The target is the pEK499-p136 HEPN domain-containing protein.

Target sequence: MNDLQGELALEIKRCTELFNSQIFINYSVFTQSAFIEILIRLDYVLQKLSKQGNRINWTNDIQINQDVADVTDLVSNLRNAACHNESFLNYISNSNIKFVFNSFSGKCPNAIQIGQNQTLGCEYEDDIAFYYGDKRIYLIRHIKRLLEDLPPYIKDLKSKIQTD

Starting minibinder: NKIKSVELELTIDEDGAVDAFLKIKFLYKDEDTGEETDVTVTTQIQKAPDPDGVTEEELKLILELALNIVKRIAS

A model of the two together, with the target as the first chain:
């Protein structure tokens, strides 16, 4: 028996503390750092569950493509994008000026246009959309839902895993 | 859409890095329903460090980018 269950539970507790702190609703210079932290912790939990045969794979409100097949992929890709400056989109070609982090609180589809007719925005008046590059994650529809979905999977982790 | 406020804060570091924080509050009008809702957009734009500092033309590009975002939202 290992302490994986307790480790993952602690990660979710930290994410829940960040979520409840209102830091994502009251945007400040610290919001990006908190967002990177919650992505790193959620990615760790989701990847561990996936390797244990309990992948969280829902696709609601997710822009599906070759890189992102479900919410587990979305979190992983956003975490990677947030950790690598070179994946940022340049708004002005032939310059070192780039978008880093975009937040859209409330309904504003297609609010910002970036490169090749690509737009950023939020489809919902009751949510906040966060972007690194062209990948979007919603605070309520994605992050809050993950925080609600994960505890049962973590509690049942040993009972669902079979090894030869 | 009806702009309520635009806040732009530029920070220029000693190494020539620029960090631009743009915050736009506006009233979004749904074309189908006519309903209006409050929206906040926050965008962080950066220029990488450069030992020669930041040029006037780079500052103009950052300001033009910010203005174009506001114009698109208002249109």
């Amino acid at each position: 028996m290992n302490d994986l269950q307790g480790e993952l539970a602690l990660e979710i507790k930290r994410c829940t503390e960040l979520f409840n702190s209102q830091i994502f609703i009251n945007y400040s210079v610290f919001t990006q750092s908190a967002f990177i932290e919650i992505l790193i912790r959620l990615d760790y939990v989701l990847q561990k569950l996936s390797k244990q045969g309990n992948r969280i794979n829902w696709t609601n409100d997710i822009q599906i493509n070759q890189d992102v097949a479900d919410v587990t992929d979305l979190v992983s890709n956003l975490r990677n994008a947030a950790c690598h400056n070179e994946s940022f989109l340049n708004y002005i070609s032939n310059s070192n000026i780039k978008f880093v982090f975009n937040s859209f609180s409330g309904k504003c589809p297609n609010a910002i246009q970036i490169g090749q007719n690509q737009t950023l925005g939020c489809e919902y008046e009751d949510d906040i959309a966060f972007y690194y590059g062209d990948k979007r994650i919603y605070l309520i529809r994605h992050i809050k839902r993950l925080l609600e979905d994960l505890p049962p999977y973590i509690k049942d982790l040993k009972s669902k895993i079979q090894t030869d | 859409n009806k702009i309520k406020s635009v806040e732009l804060e530029l920070t220029i570091d000693e190494d020539g890095a620029v960090d631009a924080f743009l915050k736009i509050k506006f009233l979004y009008k749904d074309e189908d329903t006519g309903e209006e809702t409050d929206v906040t957009v926050t965008t962080q734009i950066q220029k990488a460090p450069d030992p020669d500092g930041v040029t006037e033309e780079e500052l103009k590009l950052i300001l033009e980018l910010a203005l174009n975002i506001v114009k698109r939202i208002a249109s």

All structures and binding outcomes here are computed predictions, not measurements.

The first mutant is Lys47→Thr, on the binder's third strand, where the lysine only grazes target Asn96 and Ile97. Set against the starting design, our initial reference, it ranks about equally for predicted binding. Thr47 rests on target Ile97 and binder Ala48 on target Asn96, but binder Thr43 leaves target Phe99. These small shifts may cancel, and the change is not kept.

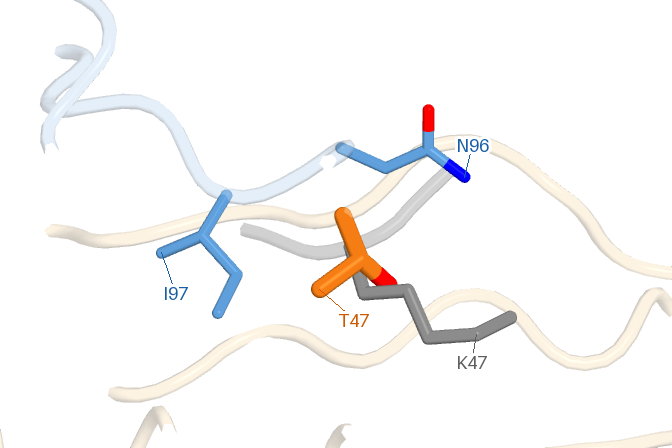
Lys47→Thr, with the old side chain in gray, the new one in orange, and target Asn96 and Ile97 in blue. The close-ups each come from a single predicted structure, whose polar contacts are dashed; a bond that most other predictions lack is treated as absent in the text.

Leu61→Ile/Leu65→Met/Arg72→Ile alters the binder's helix. Leu61 lies against target Ile92 and Ile97, and Leu65 against target Tyr91 and Phe99. Arg72 covers target Ile112 and Gln113, hydrogen bonding to the latter and to the Asn110 backbone. If these changes go ahead, the reference is expected to remain the better binder. Ile61 retains only Ile97, Met65 meets Ile97 and Phe99, and Ile72 retains only Ile112. Losing the arginine's hydrogen bonds is a plausible cost, though the leucine replacements may contribute.

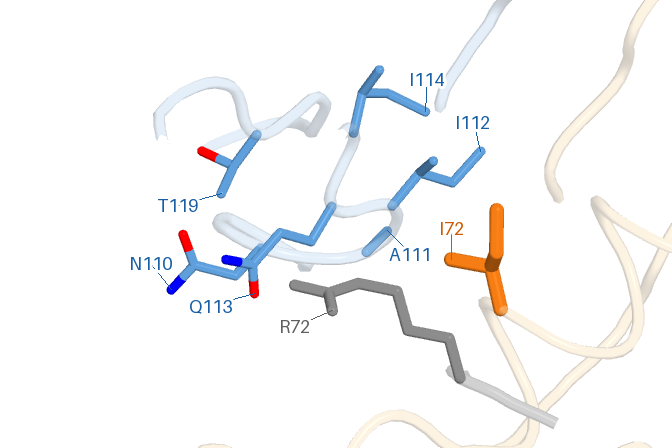
Arg72→Ile beside target Asn110 through Ile114 and Thr119.

In Ile45→Glu/Gln46→Asp, both sites are on the third strand. Ile45 touches target Phe99, while Gln46 pairs with the backbone of target Lys98 and leans on Val100. Under these changes, predicted binding is worse. Asp46 gains a salt bridge to Lys98 but gives up Val100, and Glu45 lies against Lys98 and Phe99. The bridge may not repay the cost of putting a carboxylate beside an aromatic ring that previously had a nonpolar partner.

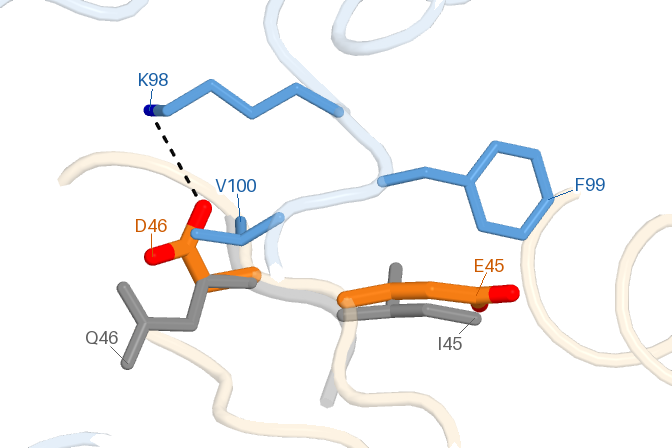
Ile45→Glu/Gln46→Asp near target Lys98, Phe99 and Val100, with the old binder superposed on the new pose.

Thr42→His sits earlier in that strand, where the threonine touches target Tyr27 and pairs with the backbone of Ser103. With this change, the binder is predicted to grip the target better, and the mutant becomes the reference. His42 keeps both partners, while binder Phe21 loses touch with Tyr27. An imidazole may offer the tyrosine a broader face, but the contacts alone do not explain the gain.

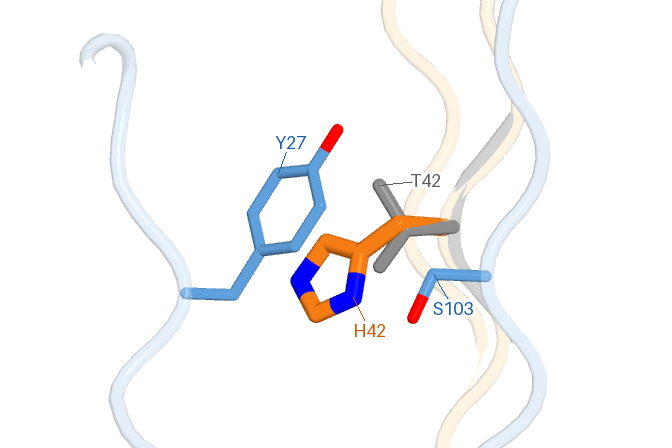
Thr42→His with target Tyr27 and Ser103.

Val39→Leu/Gln44→Phe changes two more third-strand residues. Val39 sits against target Gly106 and Cys108, and Gln44 makes backbone hydrogen bonds with target Val100 and Phe101 while resting on the valine. Compared with the reference, the mutant ranks far lower for predicted binding. It cannot be placed reliably on the target, so there are no new contacts to read. Extra bulk at either site could disrupt the strand pairing.

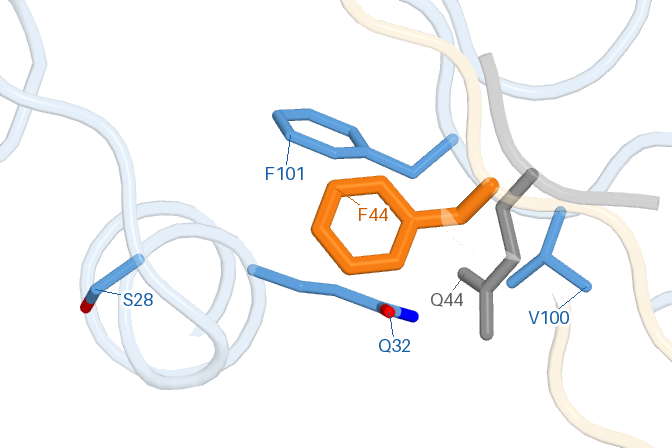
Gln44→Phe with target Ser28, Gln32, Val100 and Phe101.

Ala48→Leu/Ile69→Val involves a loop alanine that brushes target Asn96 and a helix isoleucine lying on target Phe99 and Ile112. If both are made, the mutant is expected roughly to match the reference, which stays. Leu48 forms a backbone hydrogen bond with Asn96, Val69 keeps both partners, and binder Lys47 and Glu58 reach target Ile97. A slightly smaller branched side chain seems sufficient at 69, and the added contacts bring no evident net benefit.

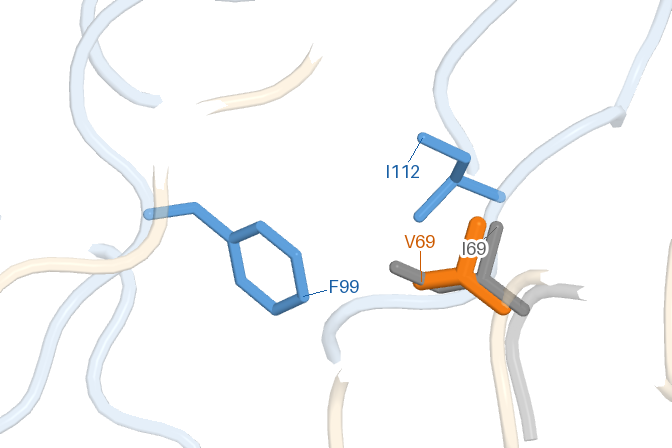
Ile69→Val beside target Phe99 and Ile112.

Ala48→Gly removes the methyl group from that same loop residue at the edge of target Asn96. Under this change, modelled binding is essentially unaffected, and alanine is retained. Gly48 hydrogen bonds to Asn96 through its backbone, as the leucine did, which suggests the side chain matters little here.

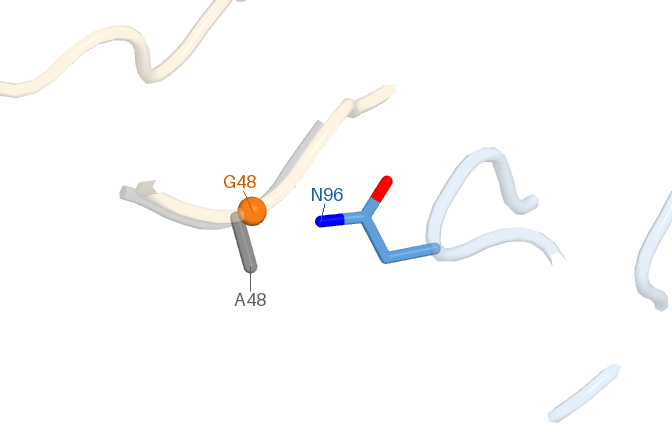
Ala48→Gly next to target Asn96.

Thr40→Ile/Gln44→Asn returns to the third strand, where Thr40 pairs with the backbone of target Ser105, and Gln44 with target Val100 and Phe101. With these changes, the predicted grip is about the same, and neither is carried forward. The backbone pairing survives at both sites, although the shorter Asn44 no longer rests on Val100. The main chain probably does most of the work at these positions.

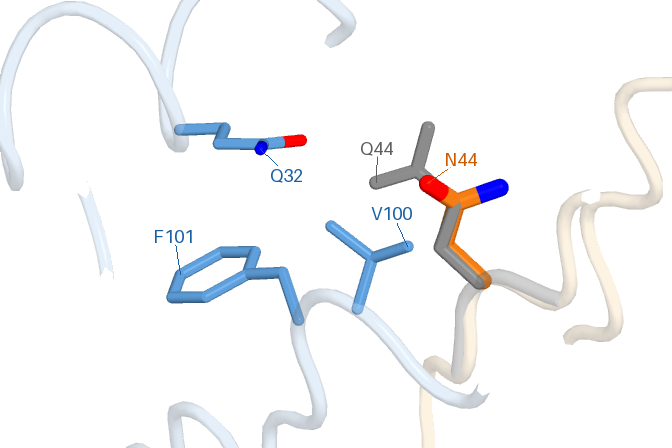
Gln44→Asn with target Gln32, Val100 and Phe101.

In Thr43→Ser/Gln46→Glu, on the same strand, the threonine hydrogen bonds to target Asn102, and the glutamine pairs with target Lys98 and touches Val100. Benchmarked against the reference, this mutant ranks higher for predicted binding and replaces it. Both new residues keep the old contacts, and binder Gln44 gains a hydrogen bond to target Gln32. Glutamate retains the reach to Val100 that aspartate lacked and might suit the nearby lysine, but no salt bridge appears, and neither change can be credited alone.

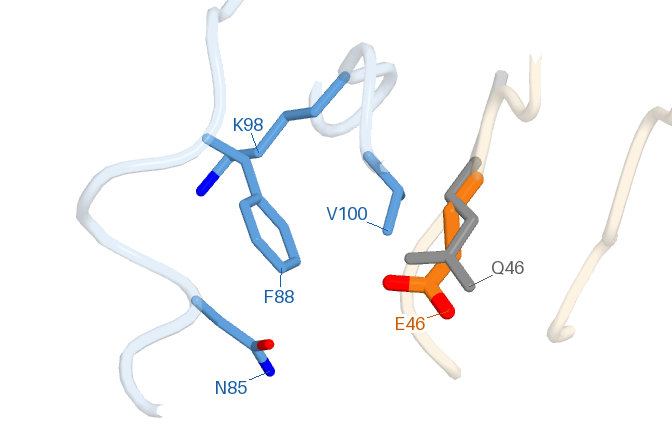
Gln46→Glu among target Asn85, Phe88, Lys98 and Val100.

Tyr28→Gln/Ala48→Leu/Ile62→Trp spans the second strand, loop and helix. Tyr28 covers target Lys107, Cys108 and Pro109, Ala48 now rests on target Asn96, and Ile62 meets target Ile97. If these go ahead, the reference is predicted to be about matched, so it stands. Gln28 and Leu48 scarcely reach the target, and binder Asp30 loses its salt bridge to Lys107. Trp62 keeps Ile97, however, while binder Ser43 meets target Phe99 and binder Asn68 hydrogen bonds to target Tyr91, perhaps offsetting the losses.

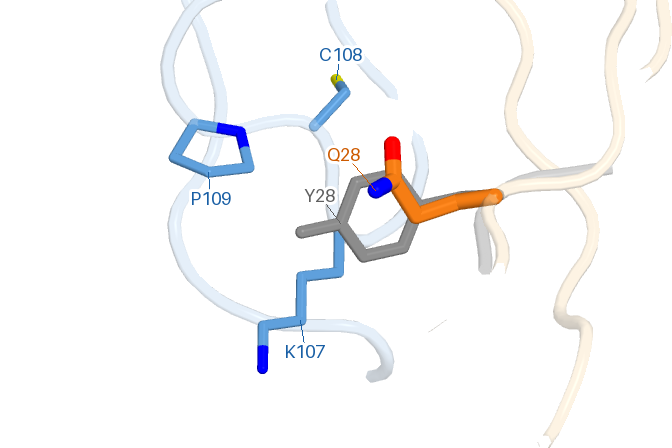
Tyr28→Gln beside target Lys107, Cys108 and Pro109.

Tyr28→Phe/Thr40→Glu/Glu46→Arg revisits that tyrosine and the strand residues paired with target Ser105 and Lys98. Under these changes, computed binding is much the same, and the reference is unchanged. Phe28 reproduces the tyrosine's packing, so the hydroxyl looks dispensable. Both backbone pairings persist and Arg46 still touches target Val100, though binder Gln44 no longer lies against target Phe101. Tolerance of this charge reversal argues against a strict need for an acid at 46.

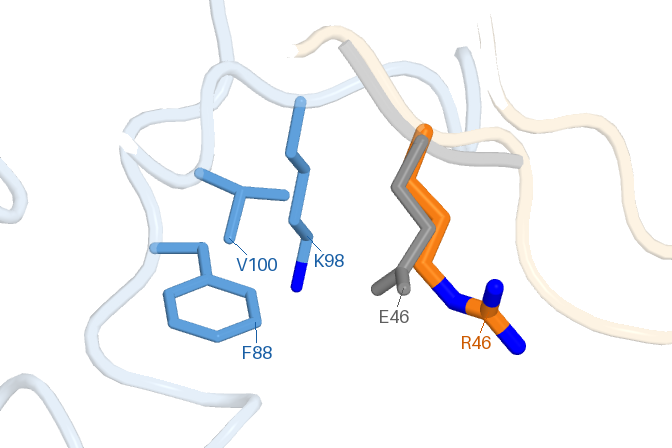
Glu46→Arg with target Phe88, Lys98 and Val100.

Asn68→Asp changes a helix residue in glancing contact with target Tyr91. With it, the binder is predicted to grip less well. Asp68 has no stable partner on the target, and packing is lost between binder Gln44 and target Phe101 and between binder Ile73 and target Ala111. Since the shape hardly changes, the new charge or the missing amide donor may be responsible, though the local contacts do not show how.

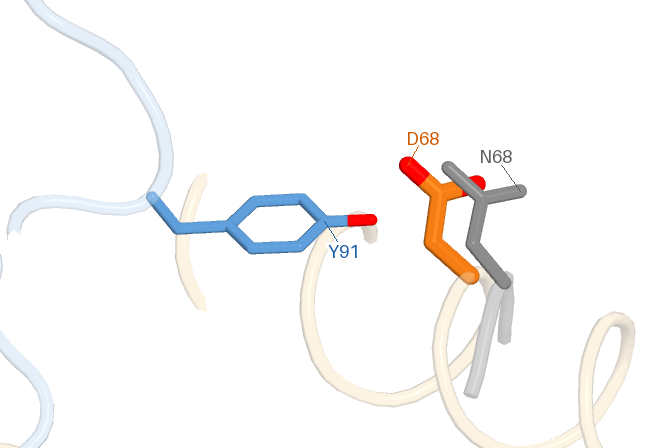
Asn68→Asp near target Tyr91.

Asp30→Pro/Ile73→Ser replaces the second-strand acid bridged to target Lys107 and the helix residue resting on target Ala111. Relative to the reference, the mutant ranks lower for predicted binding. Neither new residue holds a lasting contact, binder Phe26 and Tyr28 come away from target Cys108, and binder Gln44 loses its bond to target Gln32. Proline removes the charge and may distort the strand, while serine offers little nonpolar surface, so either could account for the drop.

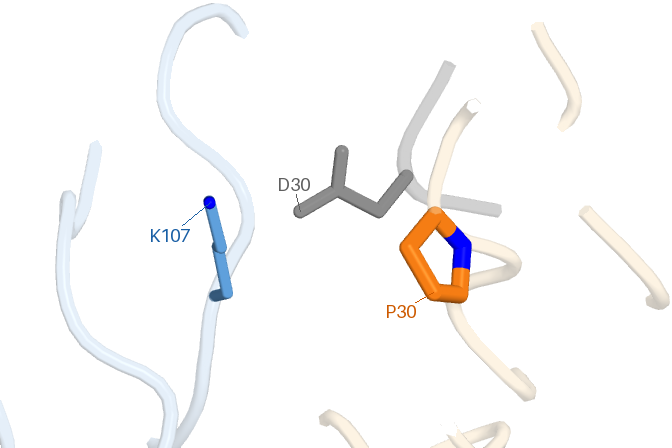
Asp30→Pro with target Lys107.

Glu35→Lys/Thr37→Ile/Val39→Thr runs along the start of the third strand. Glu35 sits near the like-charged target Glu125, which Thr37 just brushes, and Val39 lies on target Gly106 and Cys108. If all three are made, the reference is predicted to be outperformed, and this mutant takes its place. Lys35 forms a salt bridge with Glu125, and Ile37 settles against target Lys107 and Glu125. Thr39 keeps the valine's packing and adds a hydrogen bond to the Lys107 backbone, while binder Leu65 loses target Tyr91. Turning repulsion into attraction probably helps, but its share cannot be separated from the other gains.

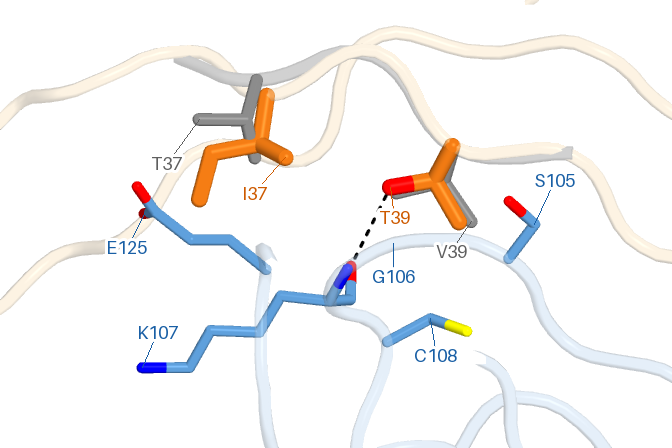
Thr37→Ile/Val39→Thr with target Ser105 through Cys108 and Glu125.

Gln44→Glu puts a charge on the strand residue that pairs with, and lies against, target Val100 and Phe101. Under this change, predicted binding is about the same, so glutamine stays. Glu44 keeps the pairing and hydrogen bonds to target Tyr27 and Gln32, and binder Glu46 now bridges to target Lys98. Lost packing on Val100 and the cost of desolvating a carboxylate may absorb these gains.

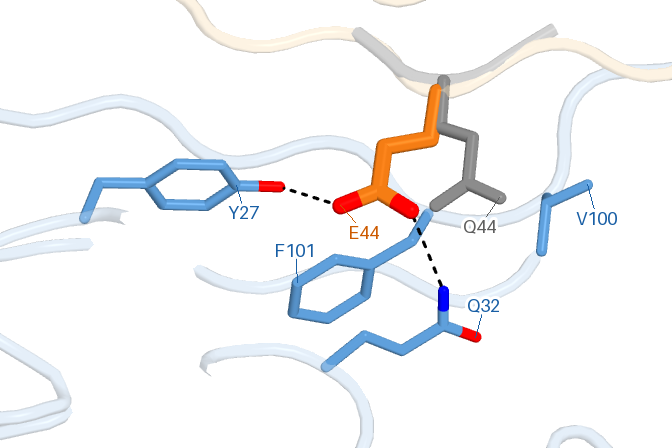
Gln44→Glu among target Tyr27, Gln32, Val100 and Phe101.

Ile37→Lys/Ser43→Tyr/Gln44→Tyr also lies on the third strand. Ile37 touches target Lys107 and Glu125, Ser43 hydrogen bonds to target Asn102, and Gln44 pairs with target Val100 and Phe101. With these changes, the predicted grip is far worse, and no dependable bound arrangement emerges. Rings may crowd the paired strands, which would fit the earlier Phe44 mutant, although neither mutant isolates position 44.

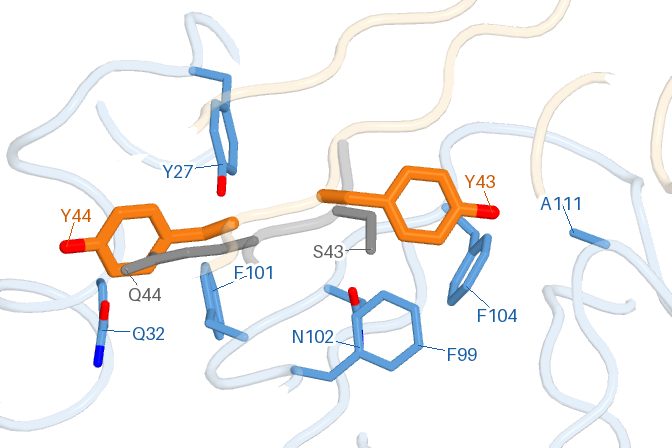
Ser43→Tyr/Gln44→Tyr with target Tyr27, Gln32, Phe99, Phe101, Asn102, Phe104 and Ala111.

The best design overall carries Glu35→Lys/Thr37→Ile/Val39→Thr/Thr42→His/Thr43→Ser/Gln46→Glu. It ranks far above the start for predicted binding, with a confidently modelled interface.

Final sequence: NKIKSVELELTIDEDGAVDAFLKIKFLYKDEDTGKEIDTTVHSQIEKAPDPDGVTEEELKLILELALNIVKRIAS

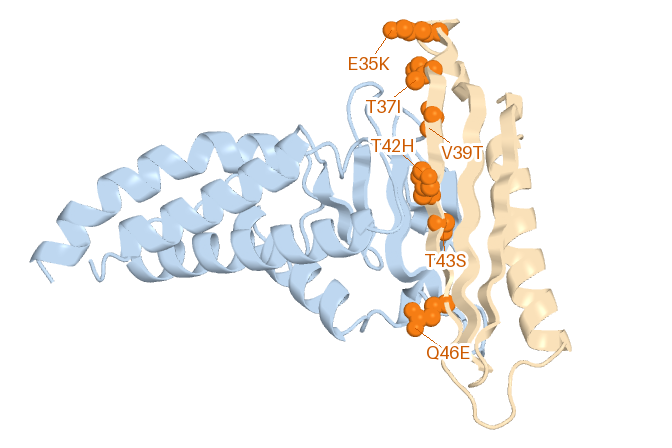
The final complex, with the target in pale blue, the binder in pale orange, and side chains that differ from the start as orange spheres.

The predictions favor a binder strand that pairs through positions 40, 42, 44 and 46 with the target backbone from Lys98 to Ser105. Along it, Val41 and Ile45 supply nonpolar partners for target Phe104 and Phe99, and histidine at 42, against target Tyr27, is the only improvement traced to a single change. Ser43 and Glu46 are favored as a pair, while 44 accepts modest polar side chains such as Gln, Asn or Glu. Near target Lys107 and Glu125, the preferred combination is a positive charge at 35, a branched hydrophobe at 37 and a small hydroxyl side chain at 39, with the acid at 30 retained. On the helix, the favored design keeps hydrophobic residues at 61, 62, 65, 69 and 73 over target Ile92, Ile97, Phe99, Ala111 and Ile112, and arginine at 72 bonded to target Asn110 and Gln113.

The predictions disfavor aspartate at 68. On the evidence of combined changes only, they also argue against paired acids at 45 and 46, giving up the contacts of Asp30, Arg72 or Ile73, and above all adding aromatic bulk at 43 and 44.